Design review of a minibinder against an Olsenella DUF5055 protein

The target was a DUF5055 domain-containing protein from Olsenella, and the sequence used may represent a single domain of it. Its site combined helical surface with neighboring loops and offered a mixture of nonpolar and charged side chains.

Target sequence: MAEKKKQDEYKPIDELDGIDRVVIECDGKEHVARFTRDSVRKMERGGFKPTMIADFLDGSLTGLEDLVSKFILPAFQLDEPGMRFDEAVELFSAIEDKDELLKALMTLYLRPAKAIMENPTTTGRAKFRLV

Starting binder sequence: HRRRRKMTLMDLISFMLDLKSEAKRGGDVDELEEELQRAMARFEEDTGDEESLARGRRLRDYFLSFFSQLRRRIARRRQ

The predicted pose of the binder on its target:
């Protein structure tokens, strides 16, 4: 397709400007998935690293269960702290566009760290030198 | 010409998910696999960490397997 020929430049992750949460409707109910700096910090203090998502995407049952329990479920638990693993699996199973959901959540997860490394309004205010 | 941003493992995952989504929507699987290999080559060039390289290679192998399965399904439907 013509757009693909122009895509030697792929977009880096974090291209969901202005979006701060995912809303999923299932059976007449809305569920919110999102991350904050504090929720990301808590997950990482518990041993999660975002590179683990690559390990979970291997086609195995336990990979999918780890993806849900360690990444997807915490995103829902921010606004629904009582959500259980089984409910998160059912919700994830019901989503047709799972790859798009996963990409969106990865983008939201990475924003707090990216804001530290690449904030365009504050970058360049300080300099360092090696001595 | 502007300096090009390095491709991270998270960038690679996001891009491969995009390719998988496009393949499921009827995109040309051969072209998408070529894009995957190009992205992988870029990732290998940009990454100096052996653990990240190993993860990216396993991820590539998984997505290549997905494209292979999709090709077989497409071939069956054309019969």
């Amino acid at each position: 397709m013509a757009e693909k020929k122009k895509q030697d430049e792929y977009k880096p992750i974090d291209e969901l400007d202005g979006i701060d949460r995912v809303v999923i409707e299932c059976d007449g109910k809305e569920h919110v998935a999102r991350f904050t700096r504090d929720s990301v910090r808590k997950m990482e203090r518990g041993g999660f690293k975002p590179t683990m998502i690559a390990d979970f995407l291997d086609g195995s049952l336990t990979g999918l269960e780890d993806l849900v329990s360690k990444f997807i479920l915490p995103a829902f638990q921010l606004d629904e702290p009582g959500m259980r693993f089984d409910e998160a699996v059912e919700l994830f199973s019901a989503i047709e566009d799972k790859d798009e959901l996963l990409k969106a959540l990865m983008t939201l997860y990475l924003r707090p760290a990216k804001a530290i490394m690449e904030n365009p309004t504050t970058t360049g205010r300080a300099k360092f030198r090696l001595v | 010409h502007r300096r090009r941003r390095k491709m991270t493992l998270m960038d690679l995952i996001s891009f491969m998910l995009d390719l998988k989504s496009e393949a499921k929507r009827g995109g040309d699987v051969d072209e998408l696999e070529e894009e995957l290999q190009r992205a992988m080559a870029r990732f290998e060039e940009d990454t100096g960490d052996e653990e990240s390289l190993a993860r990216g290679r396993r991820l590539r192998d998984y997505f290549l397997s997905f494209f292979s399965q999709l090709r077989r399904r497409i071939a069956r439907r054309r019969q």

On the target, the site included a loop around Y10 and I13, a helix and loop running from P50 to G59, and a helical stretch from D99 to L110. The 79-residue binder had three helices preceded by an arginine-rich loop, and it served as the initial running best. All structures and effects described here were computed from predictions of the interface, and none was measured.

Trial 1 combined R3G in the binder's leading loop with F15V in helix 1 and was predicted to be neutral. Position 3 had no lasting contact with the target as arginine or glycine. Valine at 15 lay against target Y10 as phenylalanine had, suggesting that this contact did not require an aromatic ring. A close approach of like charges, binder D18 and target E100, disappeared without evident benefit. Neither substitution was kept.

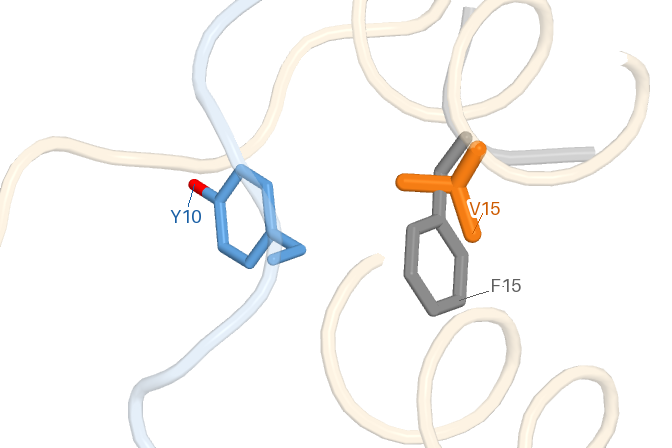
F15V is shown beside target Y10, with the old side chain in gray, the new one in orange and target residues in blue. These views use one predicted model apiece and draw its polar contacts as dashes; the description keeps to bonds found in a majority of the models.

Trial 2 made R4K in the leading loop and E22D in helix 1, and computed binding was essentially unchanged. Both substitutions preserved charge, and neither position engaged the target consistently before or after. The running best stayed as it was.

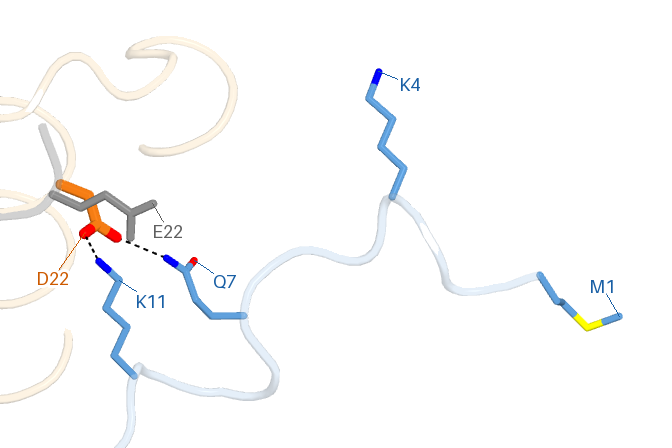
E22D is shown with target M1, K4, Q7 and K11.

In trial 3, M10Q in helix 1, with E31K and E35Q in helix 2, was predicted to be strongly deleterious. Binder M10 had rested on target P50, M106 and L110. Glutamine still reached target P50 and L110 but lost M106, and binder M7, S14 and L17 also lost contacts. The helix 2 positions stayed clear of the target, so the likeliest cause was a polar amide placed on a nonpolar patch. The variant was discarded.

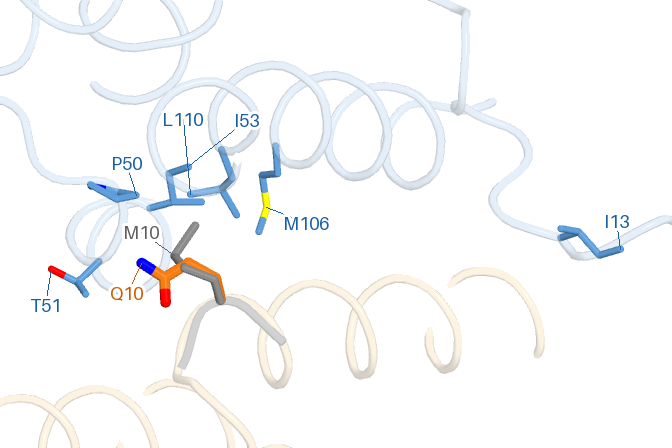
M10Q is shown with target I13, P50, T51, I53, M106 and L110.

Trial 4 introduced L9K and M10Y in helix 1 and Y62K in helix 3, and was predicted to bind far worse. No reliable bound arrangement emerged, so the new contacts were unknown. Binder L9 had covered target T51 and A54, and binder Y62 had lain along target L57, D58 and G59. Putting charges in both places and a bulky ring in place of the flexible methionine plausibly disrupted the packing, but the blame could not be divided. None was retained.

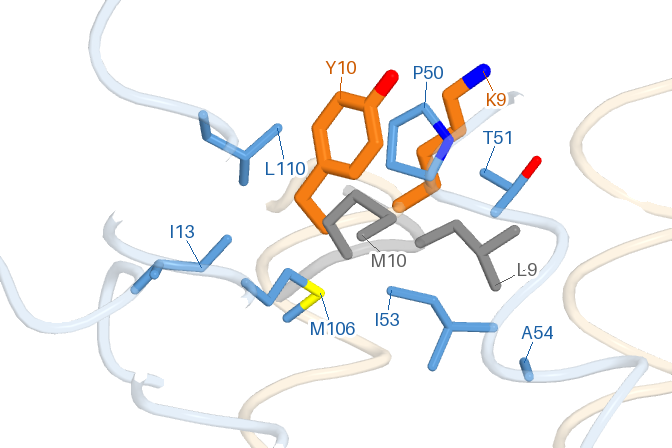
M10Y and L9K are shown with target I13, P50, T51, I53, A54, M106 and L110.

With L17V in helix 1 and L59W in helix 3, trial 5 sent computed binding sharply down. The binder's placement again became uncertain. Its L17 had sat against target D99, L102 and K103, and its L59 against target A54 and L57. Valine may have been too short and less suited to a helix, or tryptophan too large for the space. Both leucines stayed.

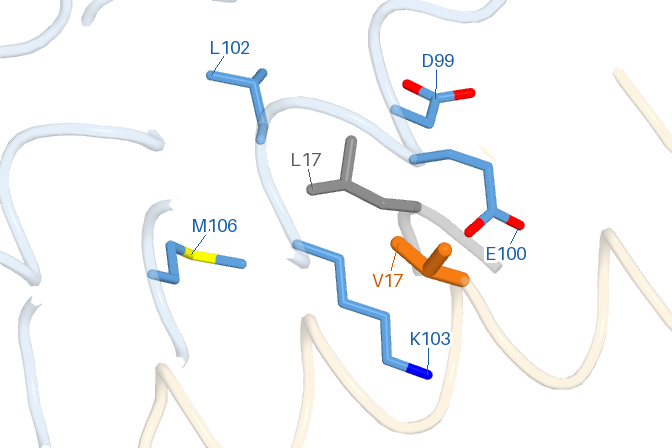
L17V is shown with target D99, E100, L102, K103 and M106.

Trial 6 tested S21A and K24E in helix 1 with D28Y in the following loop, and was computed to be unfavorable. Binder K24 had formed a salt bridge with target D99, and glutamate put a negative charge beside that aspartate instead. Position 21 only grazed the target and position 28 made no lasting contact, so the charge reversal was the most plausible explanation. The set was dropped.

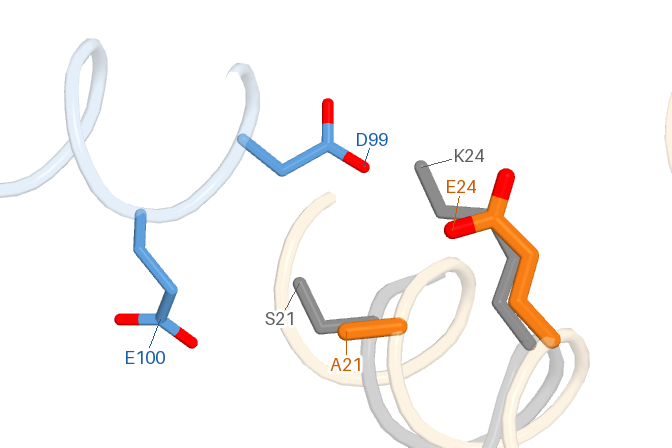
K24E and S21A are shown with target D99 and E100.

Trial 7, with R2F in the leading loop and R55E and R58L in helix 3, was predicted to be strongly deleterious. The prediction settled on no dependable complex. Binder R2 had been free of the target, but R55 and R58 had both formed salt bridges with target D55, and R55 had also leaned on target T51. Reversing one charge and removing the other probably dismantled this attachment. The running best was unchanged.

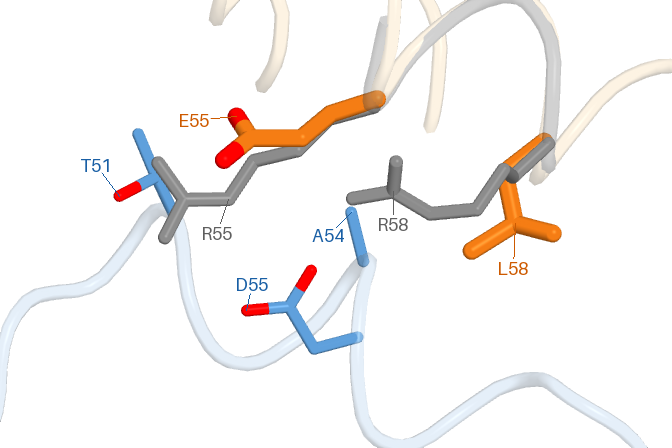
R55E and R58L are shown with target T51, A54 and D55, with the variant laid onto the earlier design's pose.

Trial 8 joined M10Q to R2Q in the leading loop and E35F in helix 2, and was predicted to bind much worse. Position 2 remained out of contact, while the new phenylalanine reached target Q7. Glutamine at binder position 10 again lost target M106. The same loss with different companions strengthened the inference that this position needed a nonpolar side chain. Nothing was carried forward.

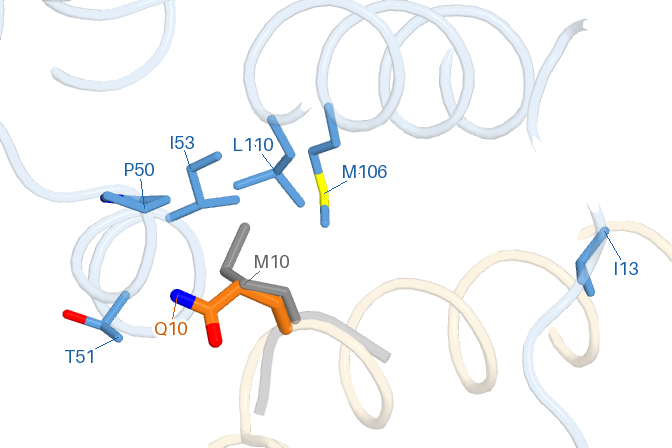
M10Q is shown among target I13, P50, T51, I53, M106 and L110.

Trial 9 brought together R3G, K20R in helix 1 and S52D in helix 3, and was predicted to be beneficial. Arginine at 20 kept the lysine's salt bridge with target D99, though not its packing there. Aspartate at 52 brushed target T51, and glycine at 3 made no lasting contact. Binder R55 gained packing on target A54, while binder L17 lost target K103. Arginine's broad charged group may have suited the aspartate better, but these small shifts did not single out a cause. All three substitutions entered the new running best.

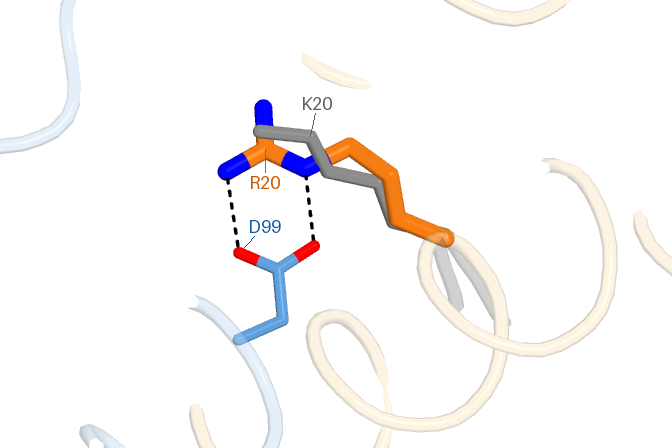
K20R is shown beside target D99.

In trial 10, H1S and R2E at the start of the leading loop were predicted to be neutral. Neither position held onto the target in either form, which may explain why even a charge reversal was tolerated. The pair was not adopted.

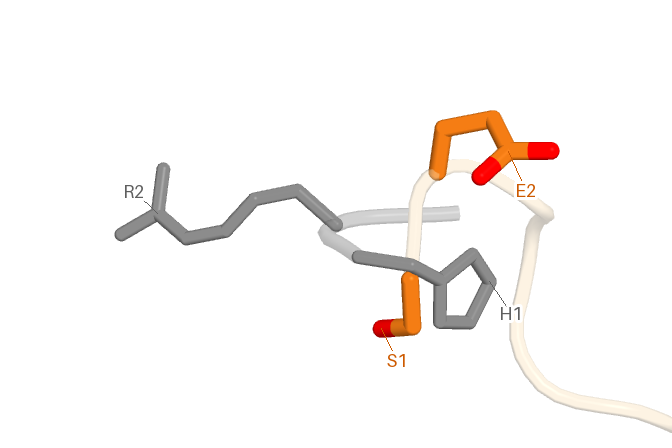
R2E and H1S are shown, with no target residue close enough to be drawn.

For trial 11, F15L in helix 1 and L59E in helix 3 were computed to be highly unfavorable. Leucine at 15 preserved the contact with target Y10. Binder L59 had been resting on target L57, and glutamate lay against both target A54 and L57, placing a carboxylate on nonpolar surface near the acidic target D55. Binder L9 and R55 lost target A54, and binder S14 lost target I13. Since position 15 had already tolerated a smaller side chain, L59E was the stronger suspect. Both were set aside.

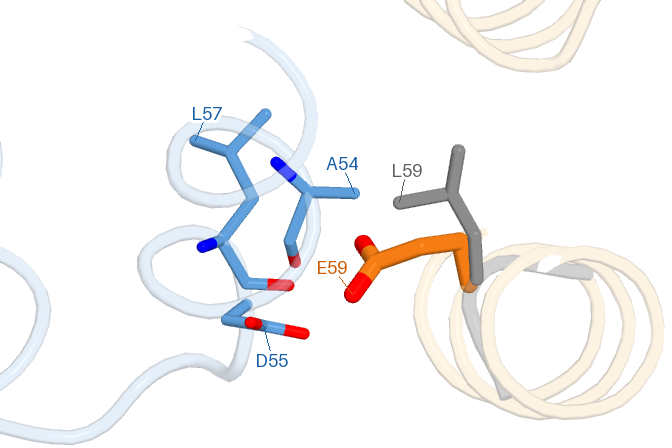
L59E is shown with target A54, D55 and L57.

Trial 12 made R5L in the leading loop, K24Q in helix 1 and L59V in helix 3, and computed binding fell steeply. Binder R5 had only skimmed the target's loop, and leucine there made a backbone hydrogen bond to target Y10. Glutamine at 24 gave up the salt bridge with target D99, while the shorter valine at 59 touched target A54 instead of L57. Either loss could have mattered, and both echoed earlier setbacks at those positions. The variant was not kept.

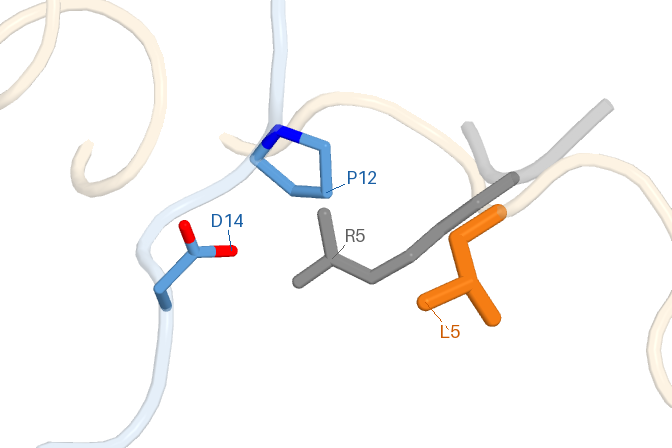
R5L is shown with target P12 and D14.

Trial 13 paired H1S with F15V and was predicted to bind better. Serine at 1 stayed away from the target, valine at 15 maintained the packing on target Y10, and binder D11 gained a contact with target P12. The smaller side chain may have let the target's loop settle closer. However, each substitution had appeared in a neutral trial, so the benefit may have depended on the combination or on the substitutions from trial 9. Both were carried into the new running best.

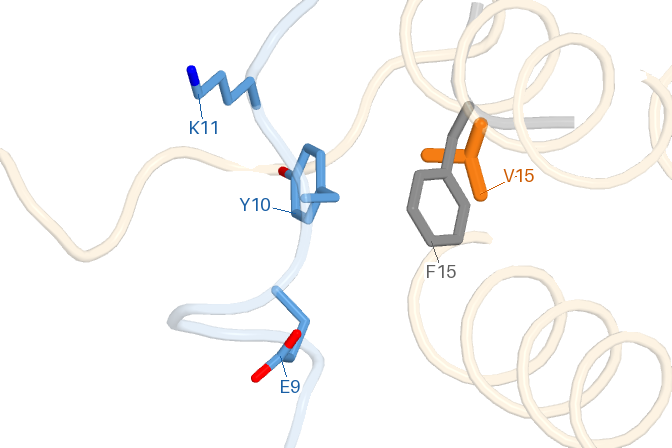
F15V is shown with target E9, Y10 and K11.

Trial 14 tried I13V in helix 1 and R58K in helix 3, and computed binding went down. Binder I13 had contacted target I53, A54 and M106, and valine no longer reached I53, although binder M10 picked up that contact. Lysine at 58 failed to keep the salt bridge with target D55. Binder D11 also lost target P12, and binder R55 lost target A54. Side-chain reach appeared to matter at one or both positions even with the chemistry conserved. The running best stood.

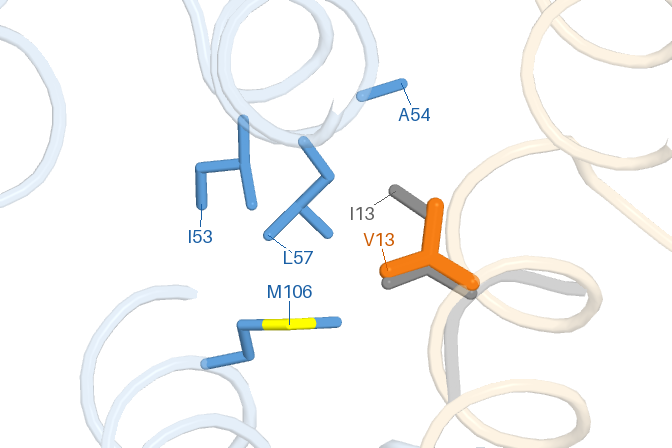
I13V is shown with target I53, A54, L57 and M106.

In trial 15, R25K in helix 1 and L32A in helix 2 were predicted to be neutral. Lysine kept the arginine's salt bridge with target E100 and added another with target D97, while position 32 remained outside the interface. Binder L17, R20 and L59 also gained packing, yet the extra contacts brought no clear predicted advantage. Neither substitution was taken up.

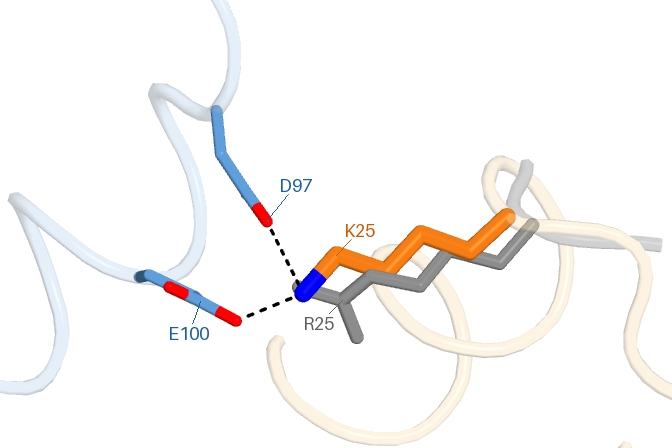
R25K is shown with target D97 and E100.

Trial 16 combined D11V in helix 1 with R42W in helix 2 and was predicted to be strongly deleterious. Binder D11 had packed on target Y10 and P12 and hydrogen bonded to the backbone of target I13. Valine, whose side chain cannot form that bond, lost all of these. Tryptophan at 42 met target Q7 instead of Y10, and binder R5 lost a salt bridge with target D14. The hold on this loop apparently loosened, through either substitution or both, and they were discarded.

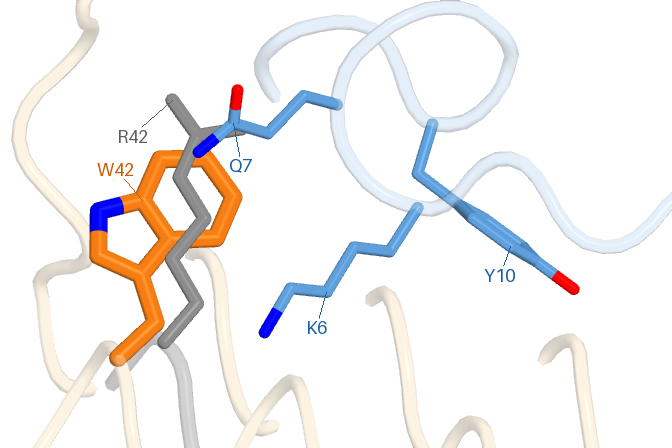
R42W is shown with target K6, Q7 and Y10.

With R5K in the leading loop and L17Q in helix 1, trial 17 was predicted to bind far worse. Position 5 left target P12 and D14 for a salt bridge with target E118, close to the like-charged target K114. Glutamine at 17 still touched target D99 and L102 but presented a polar group to that leucine. Binder D11 lost target P12 and its backbone hydrogen bond, and binder S14 lost target I13. Weaker nonpolar packing and a released target loop were both plausible causes. Neither substitution was kept.

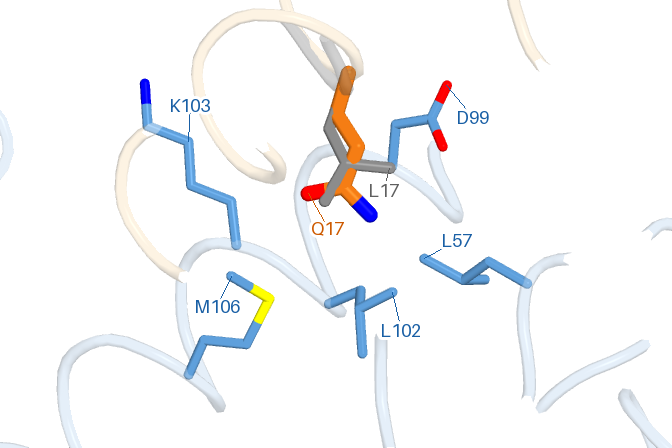
L17Q is shown with target L57, D99, L102, K103 and M106.

The best design overall came from trial 13 and carried H1S, R3G, F15V, K20R and S52D. Its interface was predicted with confidence, and its computed binding was better than that of the starting design.

Final binder sequence: SRGRRKMTLMDLISVMLDLRSEAKRGGDVDELEEELQRAMARFEEDTGDEEDLARGRRLRDYFLSFFSQLRRRIARRRQ

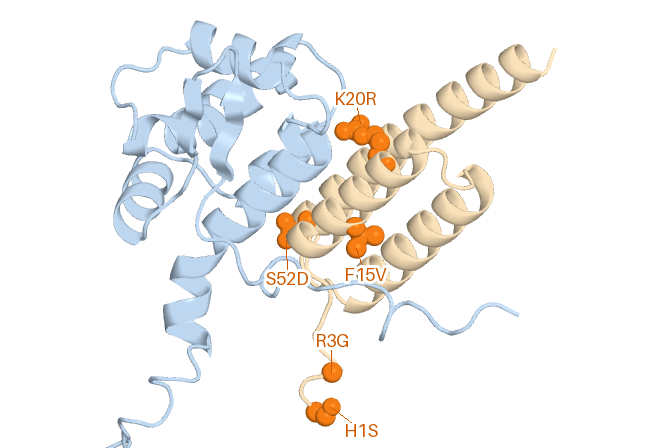
The whole final complex is shown with the target in pale blue, the binder in pale orange and the side chains that differ from the start as orange spheres.

Although every trial changed several residues at once, the predictions favored a consistent pattern. At its center was nonpolar packing: binder M10 on target P50, M106 and L110, binder I13 on target I53, A54 and M106, binder L17 on target L102, and binder L59 on target L57, flanked by binder L9 and Y62. Around it, they favored positive side chains at binder positions 20, 24 and 25 facing target D99 and E100, and arginines at 55 and 58 facing target D55. Along the target's Y10 to D14 loop, they favored keeping binder D11 for its backbone hydrogen bond, together with R5 and R42, while valine sufficed at 15. The changes to avoid, on these predictions, were polar or charged groups in the nonpolar center, shorter or much bulkier side chains there, and loss or reversal of the positive charges facing target D55 and D99.